# Mutating a nanobody against a bacterial helix-turn-helix protein

The target was a bacterial HTH cro/C1-type domain-containing protein, possibly just one domain of it.

Target sequence: MQAKDKKQEFIQAFGRVIKKLREESKRSARSISYEINLSKTTLLLAETGKLDPQITTFCKISEAFYIPPDKLLKMVYEELPKDWTIVD

The site combined helical residues, including Ser25, Glu35, Ile36, Glu63, Phe65 and Pro69, with the loop residues Arg27, Tyr66, Ile67 and Pro68. The binder was a 125-residue nanobody.

Starting sequence: QVQLQESGGGLVQAGGSLRLSCAASGRTFSIYVMGWFRQAPGKEREFVATIVDIADSTYYTDSVKGRFTISRDNAKNTVYLQMNSLKPDDTAVYYCAASGKPGWRFGRESFYSYWGQGTQVTVSS

Modelled complex:
């Protein structure tokens, strides 16, 4: 697998995780983004796999869903194939 | 704006069980996190357990893992703490707490905006 594909796989997995969390919470993207001082556009781009978030954006989103950031990262890896790695 | 009412405390022998309840009333629409703290005589109040609205995620202090279970009934805006295998060291006033602000620092009292009056749990040897 090419390196470009690995990055895209990761951000798509992240997007699936946070979209599922928002849907389960039944909160709008506008409400969530307002609470954590993030643009609605940024949140929606992340949810659709079109944004590689800055680490601070990752942490803001984690806090919006009451999830420690290390647990959110673990949830992202659970969305990826077994033994998936970003480097290769 | 939010009132929390604990119930279910009492006297129990070591090894026994109790179930605490905490009912939330008032403007509960923004309350996504509820939990329990306890304060033993002469000690600081300490974190026990928290449940988060999303995916029913639960968090426990180490000393109660495997013995206590936190759960919620969304229809009743009520959180429960099932306490099994009770020890004399579990003797304390148990307080319900609630928060709706972003964060994940569930062990910090300052994270919680609303508090109950507490219910006494006494575990005899």
């Amino acid at each position: 697998m090419q390196a470009k594909d690995k990055k895209q796989e990761f951000i798509q997995a992240f997007g699936r995780v946070i979209k599922k969390l928002r849907e389960e919470s039944k909160r709008s993207a506008r409400s969530i983004s307002y609470e954590i001082n993030l643009s609605k556009t940024t949140l929606l781009l992340a949810e659709t796999g079109k944004l590689d978030p800055q680490i601070t954006t990752f942490c803001k989103i984690s806090e919006a869903f009451y999830i420690p950031p290390d647990k959110l990262l673990k949830m992202v890896y659970e969305e990826l194939p077994k033994d998936w790695t970003i480097v290769d | 704006q939010v009132q929390l009412q604990e119930s279910g405390g009492g006297l129990v022998q070591a090894g026994g069980s109790l179930r605490l309840s905490c009912a939330a009333s008032g403007r509960t629409f923004s309350i996504y996190v509820m939990g329990w703290f306890r304060q033993a005589p002469g000690k600081e109040r300490e974190f026990v357990a928290t449940i988060v609205d999303i995916a029913d995620s639960t968090y426990y202090t180490d000393s109660v893992k495997g013995r206590f279970t936190i759960s919620r009934d969304n229809a009743k805006n009520t959180v429960y703490l099932q306490m099994n295998s009770l020890k004399p060291d579990d003797t304390a006033v148990y307080y319900c707490a609630a928060s709706g602000k972003p964060g994940w620092r569930f062990g910090r009292e300052s994270f919680y905006s609303y508090w109950g009056q507490g219910t006494q749990v006494t575990v005899s040897s």

Numbering runs sequentially along each chain and follows no antibody scheme. All structures and effects were computed by comparing predicted interfaces, and none was measured. Each mutant was built on the running best, initially the starting design, and replaced it only if it fared better. Mutations always refer to the binder.

## Gly103Asn and Phe106Glu

In CDR3, Gly103 made a backbone-to-backbone hydrogen bond with target Glu63, and Phe106 lay against target Tyr66. Versus the running best, the mutant was predicted to bind far worse. It had no reliable placement, and either mutation could have been responsible.

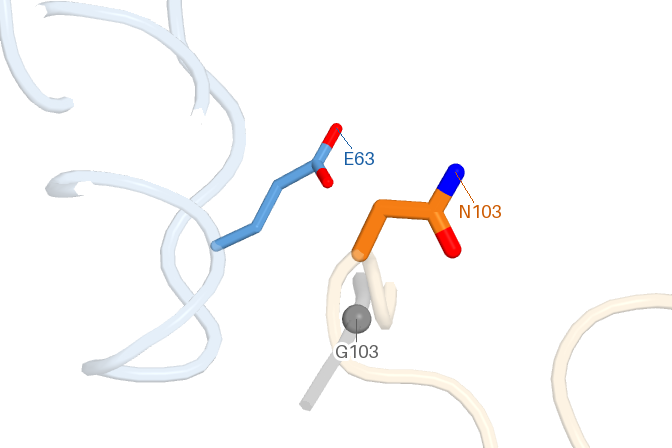
Gly103Asn beside target Glu63, with the old side chain gray, the new one orange and target residues blue. These views use one predicted model apiece and draw its polar contacts as dashes; the text follows the consensus of the predictions, so the two can differ.

## Ile54Glu and Trp104Tyr

Ile54 in CDR2 touched target Ser25, Phe65 and Tyr66, while Trp104 in CDR3 covered Glu63, Ile67, Pro68 and Pro69. The pair was expected to lower affinity. The binding geometry was uncertain, though a charge beside Phe65 was a plausible liability.

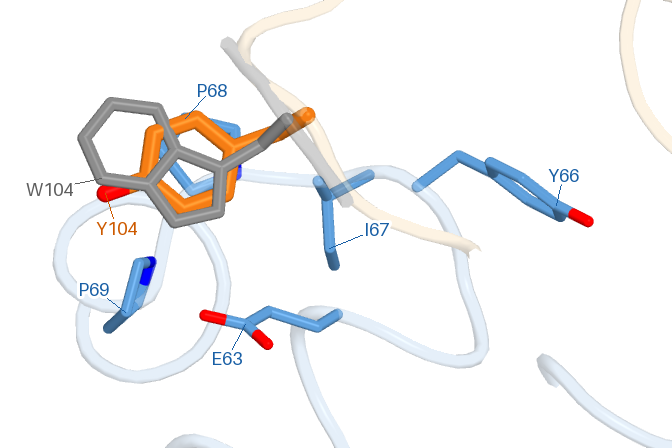
Trp104Tyr with target Glu63, Tyr66, Ile67, Pro68 and Pro69.

## Gly103Ser and Phe106Met

These mutations put a small polar residue at the backbone bond to target Glu63 and a flexible chain in place of the ring against Tyr66. In predicted binding, the running best held a large advantage. No dependable complex emerged, and the two effects could not be separated.

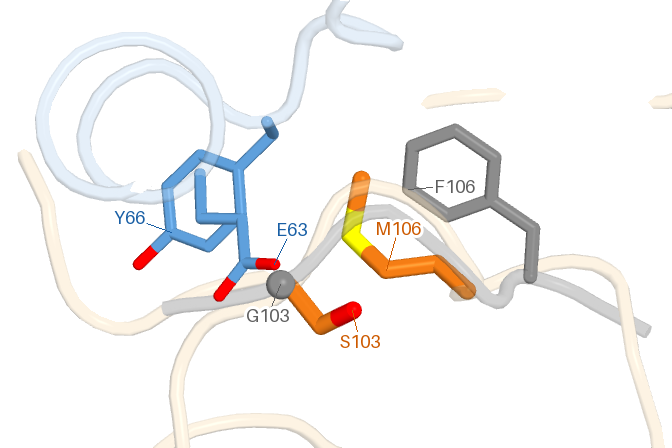
Gly103Ser and Phe106Met with target Glu63 and Tyr66.

## Val52Leu and Tyr59Val

In CDR2, Val52 touched target Tyr66, and Tyr59 hydrogen-bonded to target Lys71. The target was predicted to find this mutant a looser partner. Its position was unresolved; leucine may have crowded Tyr66, and a valine side chain cannot hydrogen-bond.

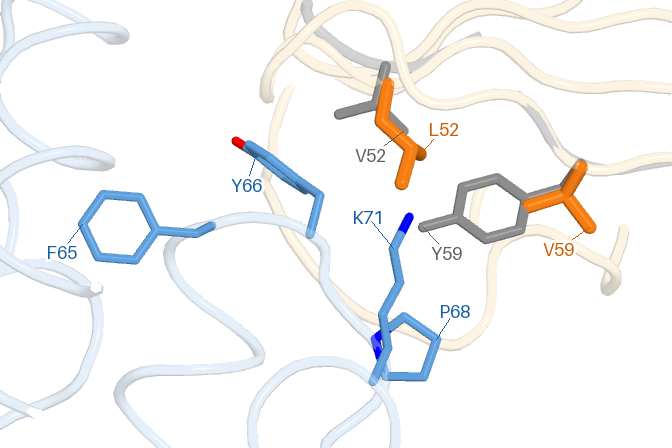
Val52Leu and Tyr59Val, laid onto the earlier design's pose, with target Phe65, Tyr66, Pro68 and Lys71.

## Trp104Tyr

Here the tryptophan over target Glu63, Ile67, Pro68 and Pro69 was changed alone. The modelled grip was tighter than before, and this mutant became the running best. Tyrosine kept all four partners, so the smaller ring perhaps fitted the prolines more comfortably. By inference, Ile54Glu had caused the earlier pair's loss.

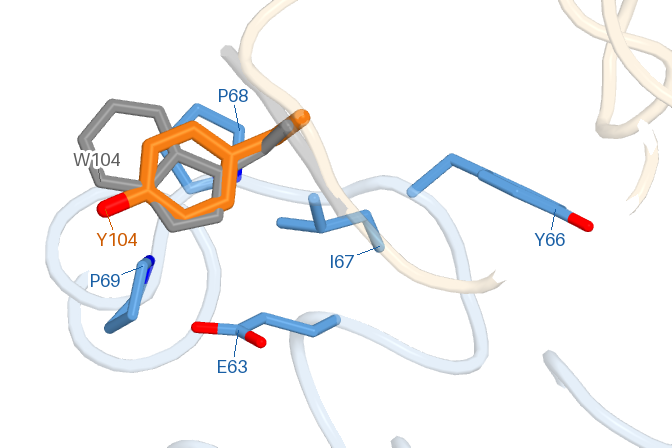
Trp104Tyr with target Glu63, Tyr66, Ile67, Pro68 and Pro69.

## Gly103Asn

The glycine bonded to the backbone of target Glu63 was now replaced by itself. The mutant was predicted to bind far worse than the running best. It could not be placed with confidence, suggesting that glycine's small size or backbone freedom suited this close approach.

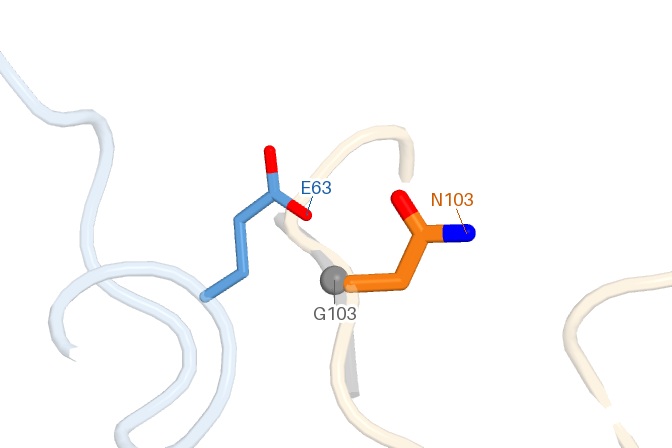
Gly103Asn beside target Glu63.

## Tyr104Leu and Phe111Glu

Two CDR3 rings were removed: Tyr104, over target Glu63 and Ile67 to Pro69, and Phe111, against Tyr66. This was expected to lower affinity sharply. No trustworthy arrangement was found, and losing either aromatic surface might have been enough.

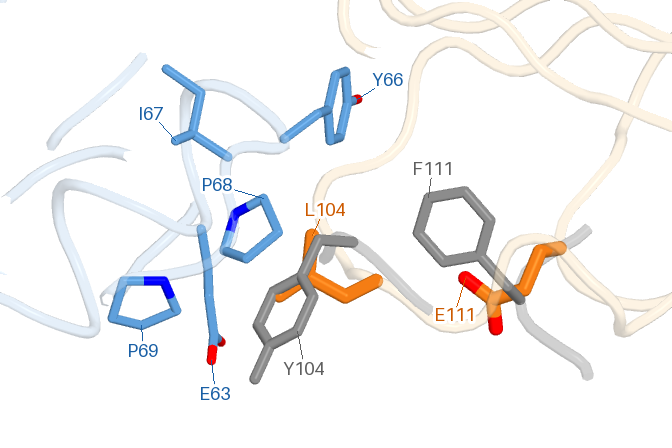
Tyr104Leu and Phe111Glu with target Glu63, Tyr66, Ile67, Pro68 and Pro69.

## Ile54His and Pro102Tyr

Ile54 now touched target Ser25 and Phe65, and Pro102 in CDR3 nestled against Glu35, Ile36 and Glu63. The computed comparison strongly favored the running best. The mutant's placement was unclear; tyrosine may have been too bulky for the proline's niche, or histidine too polar beside Phe65.

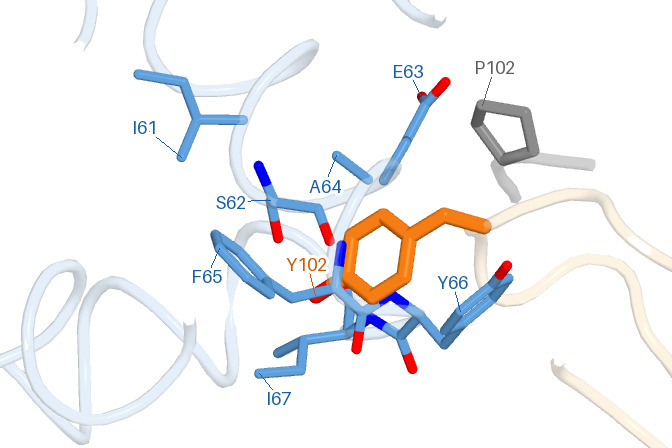
Pro102Tyr, laid onto the earlier design's pose, with target residues Ile61 through Ile67.

## Tyr104Ile

The ring covering target Glu63, Ile67, Pro68 and Pro69 gave way to a branched aliphatic chain. The target was predicted to find this a much looser partner. No convincing complex formed. Since tryptophan and tyrosine both served here, a flat aromatic face probably mattered more than hydrophobicity alone.

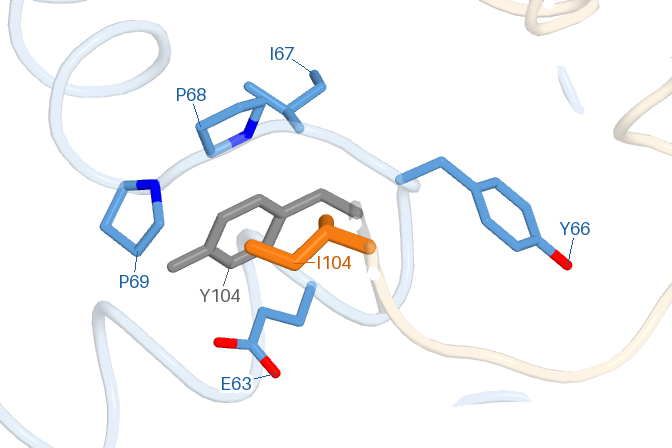
Tyr104Ile with target Glu63, Tyr66, Ile67, Pro68 and Pro69.

## Gly100Asp and Phe111Leu

Both CDR3 residues engaged target Tyr66, Gly100 through a backbone hydrogen bond and Phe111 through its ring. The modelled grip was far looser than before. With no firm geometry to inspect, crowding by aspartate and loss of the ring both remained possible causes.

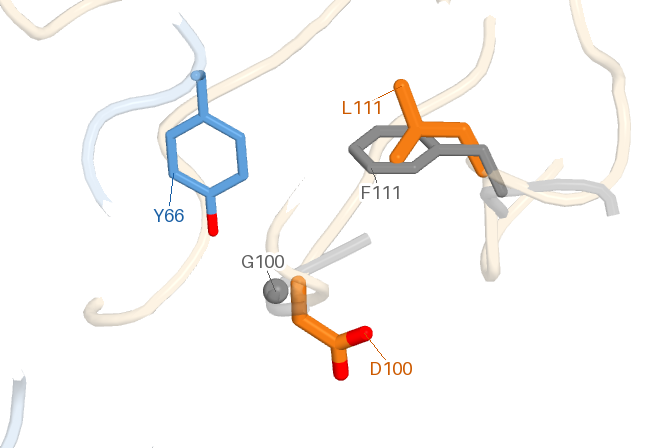
Gly100Asp and Phe111Leu with target Tyr66.

## Ala55Arg and Gly103Asn

Ala55 in CDR2 only grazed target Glu24, and Gly103 held its backbone bond to Glu63. Versus the running best, the mutant was predicted to bind worse. Arg55 formed a salt bridge with Glu24 but also approached the like-charged target Lys20. Asn103 kept the backbone bond, so asparagine could be accommodated. The loss was smaller than with Gly103Asn alone, suggesting partial compensation by arginine.

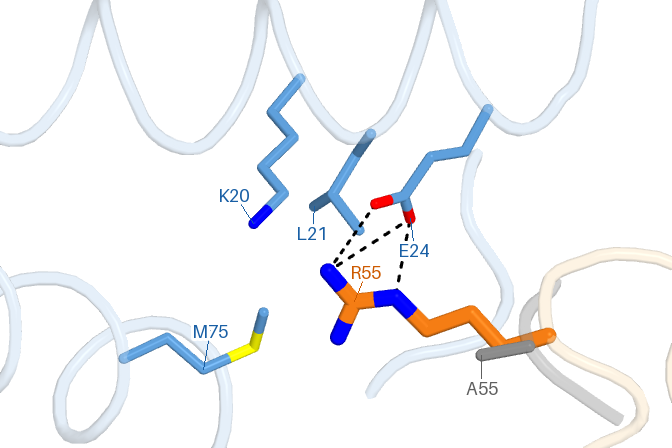
Ala55Arg with target Lys20, Leu21, Glu24 and Met75.

## Ala55Thr and Phe111Gly

The alanine brushing target Glu24 was enlarged, and the ring against Tyr66 was removed. The pair was expected to lower affinity greatly. The binding mode was undetermined; removing a whole ring seemed the likelier cause, though it was not isolated.

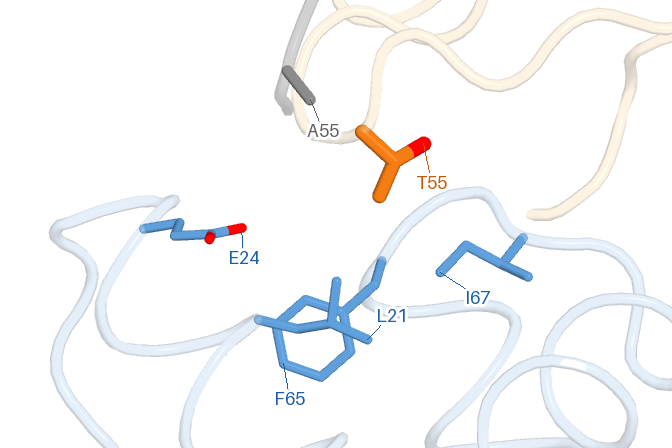
Ala55Thr with target Leu21, Glu24, Phe65 and Ile67.

## Tyr32His and Asp53Phe

Tyr32 in CDR1 rested against target Arg27 and Tyr66, whereas Asp53 in CDR2 had no lasting target contact. In predicted binding, the advantage went to the mutant, which became the running best. His32 kept both partners and Phe53 gained none, so the contacts did not explain the gain.

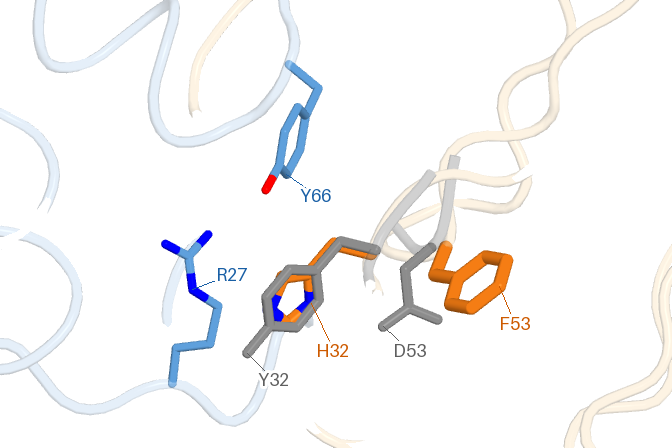
Tyr32His and Asp53Phe with target Arg27 and Tyr66.

## Val52Ser

The valine against target Tyr66 became smaller and polar. The target was predicted to find this mutant a looser partner. Ser52 only skimmed Phe65 and Tyr66, although binder Ile54 regained contact with Tyr66. Valine's compact nonpolar bulk probably filled this space better.

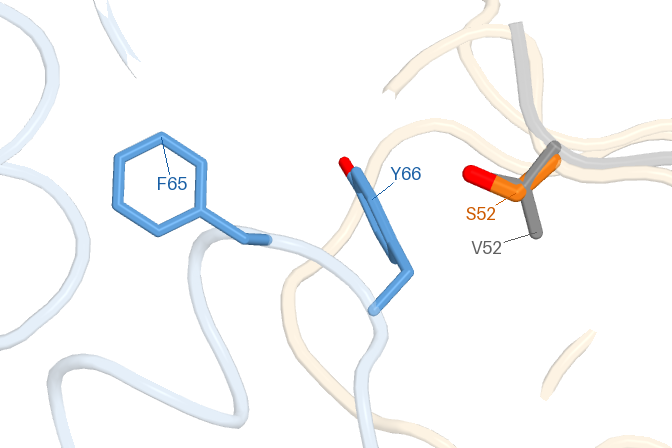
Val52Ser with target Phe65 and Tyr66.

## Phe111Asn

The ring against target Tyr66 was replaced by a small amide. The modelled grip was much looser than before. Asn111 made no persistent target contact, and a new hydrogen bond from binder Ser57 to target Lys71 did not compensate. The ring may have both covered Tyr66 and supported the shape of CDR3.

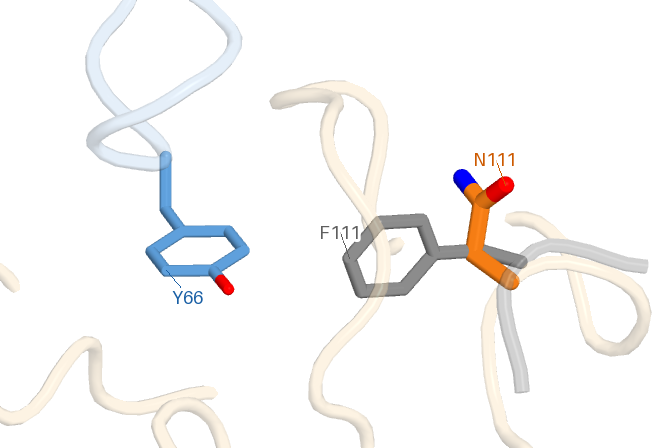
Phe111Asn with target Tyr66.

## Phe29Asp and Phe53Leu

Neither Phe29 in CDR1 nor Phe53 in CDR2 consistently touched the target. The mutant was predicted to bind about as well as the running best, and was not kept. Both positions stayed out of contact, which probably explained their tolerance. Binder His32 gained a hydrogen bond to target Tyr66, while Ile54 traded Phe65 for Tyr66.

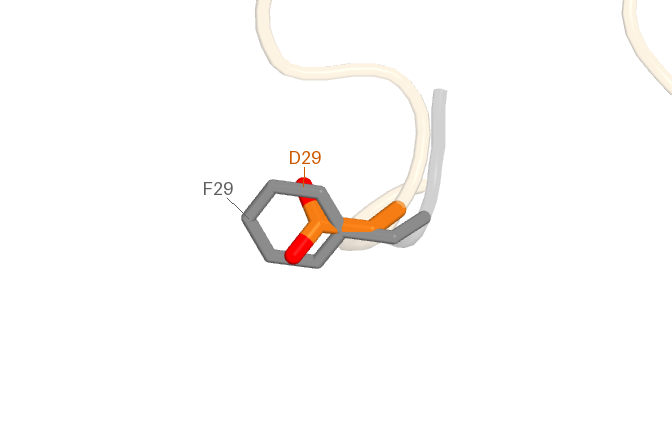
Phe29Asp, with no target residue close enough to be drawn.

## Ile54Leu and Ala55Thr

Ile54 touched target Ser25 and Phe65, and Ala55 by now had no stable contact. The pair was expected to raise affinity and became the running best. Leu54 kept both partners and added Leu21 and Glu24, while Thr55 lightly brushed Ile67. Leucine's different branching may have extended its reach, but neither mutation was tested alone.

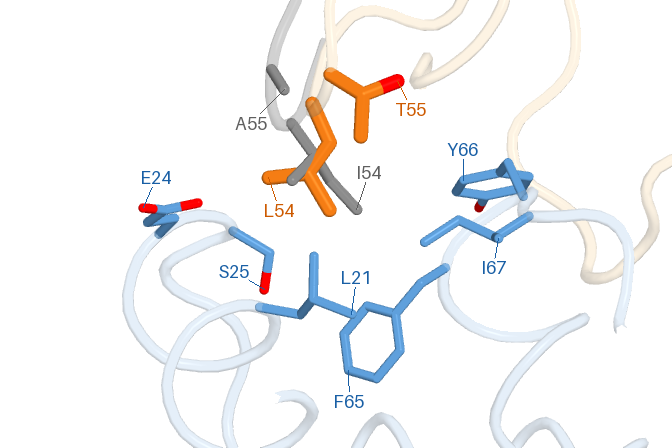
Ile54Leu and Ala55Thr with target Leu21, Glu24, Ser25, Phe65, Tyr66 and Ile67.

## Val33Tyr

Val33 in CDR1 lay against target Tyr66. The computed comparison was about a tie, so the running best stood. Tyr33 kept the contact, but binder Phe111 lost its own, as though one ring had taken over from the other.

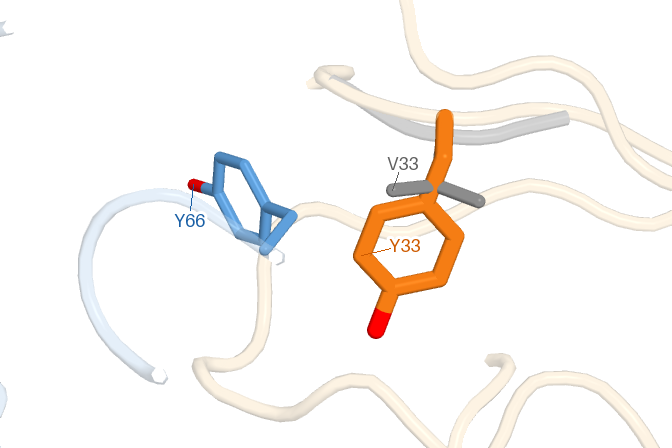
Val33Tyr with target Tyr66.

## The resulting design

The best design carried Tyr32His, Asp53Phe, Ile54Leu, Ala55Thr and Trp104Tyr. It was predicted to bind far better than the start, with moderate confidence in its interface.

Final sequence: QVQLQESGGGLVQAGGSLRLSCAASGRTFSIHVMGWFRQAPGKEREFVATIVFLTDSTYYTDSVKGRFTISRDNAKNTVYLQMNSLKPDDTAVYYCAASGKPGYRFGRESFYSYWGQGTQVTVSS

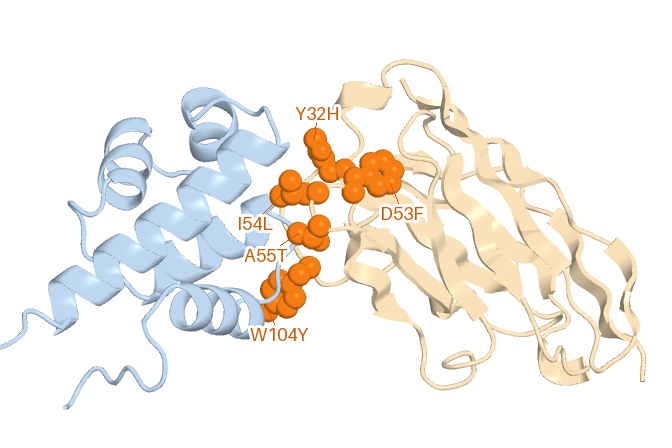
The final complex, with the target pale blue, the binder pale orange and side chains that differ from the start as orange spheres.

## What the target wants from a binder

The predictions favored enclosing target Tyr66 with binder His32, Val33, Val52, Phe106 and Phe111, plus a backbone hydrogen bond from Gly100. Valine suited position 52 and phenylalanine position 111, while position 33 tolerated tyrosine.

Along CDR3, they favored glycine at 103 for the backbone bond to target Glu63, and an aromatic ring at 104, preferably tyrosine, over Ile67, Pro68 and Pro69. Pro102 fitted against target Glu35, Ile36 and Glu63, although it, Gly100 and Phe106 were changed only in pairs. In CDR2, the preferred design placed a nonpolar Leu54 against target Leu21 and Phe65.

The predictions argued against a side chain at 103, an aliphatic residue at 104, small polar residues at 52 or 111, and probably a negative charge at 54.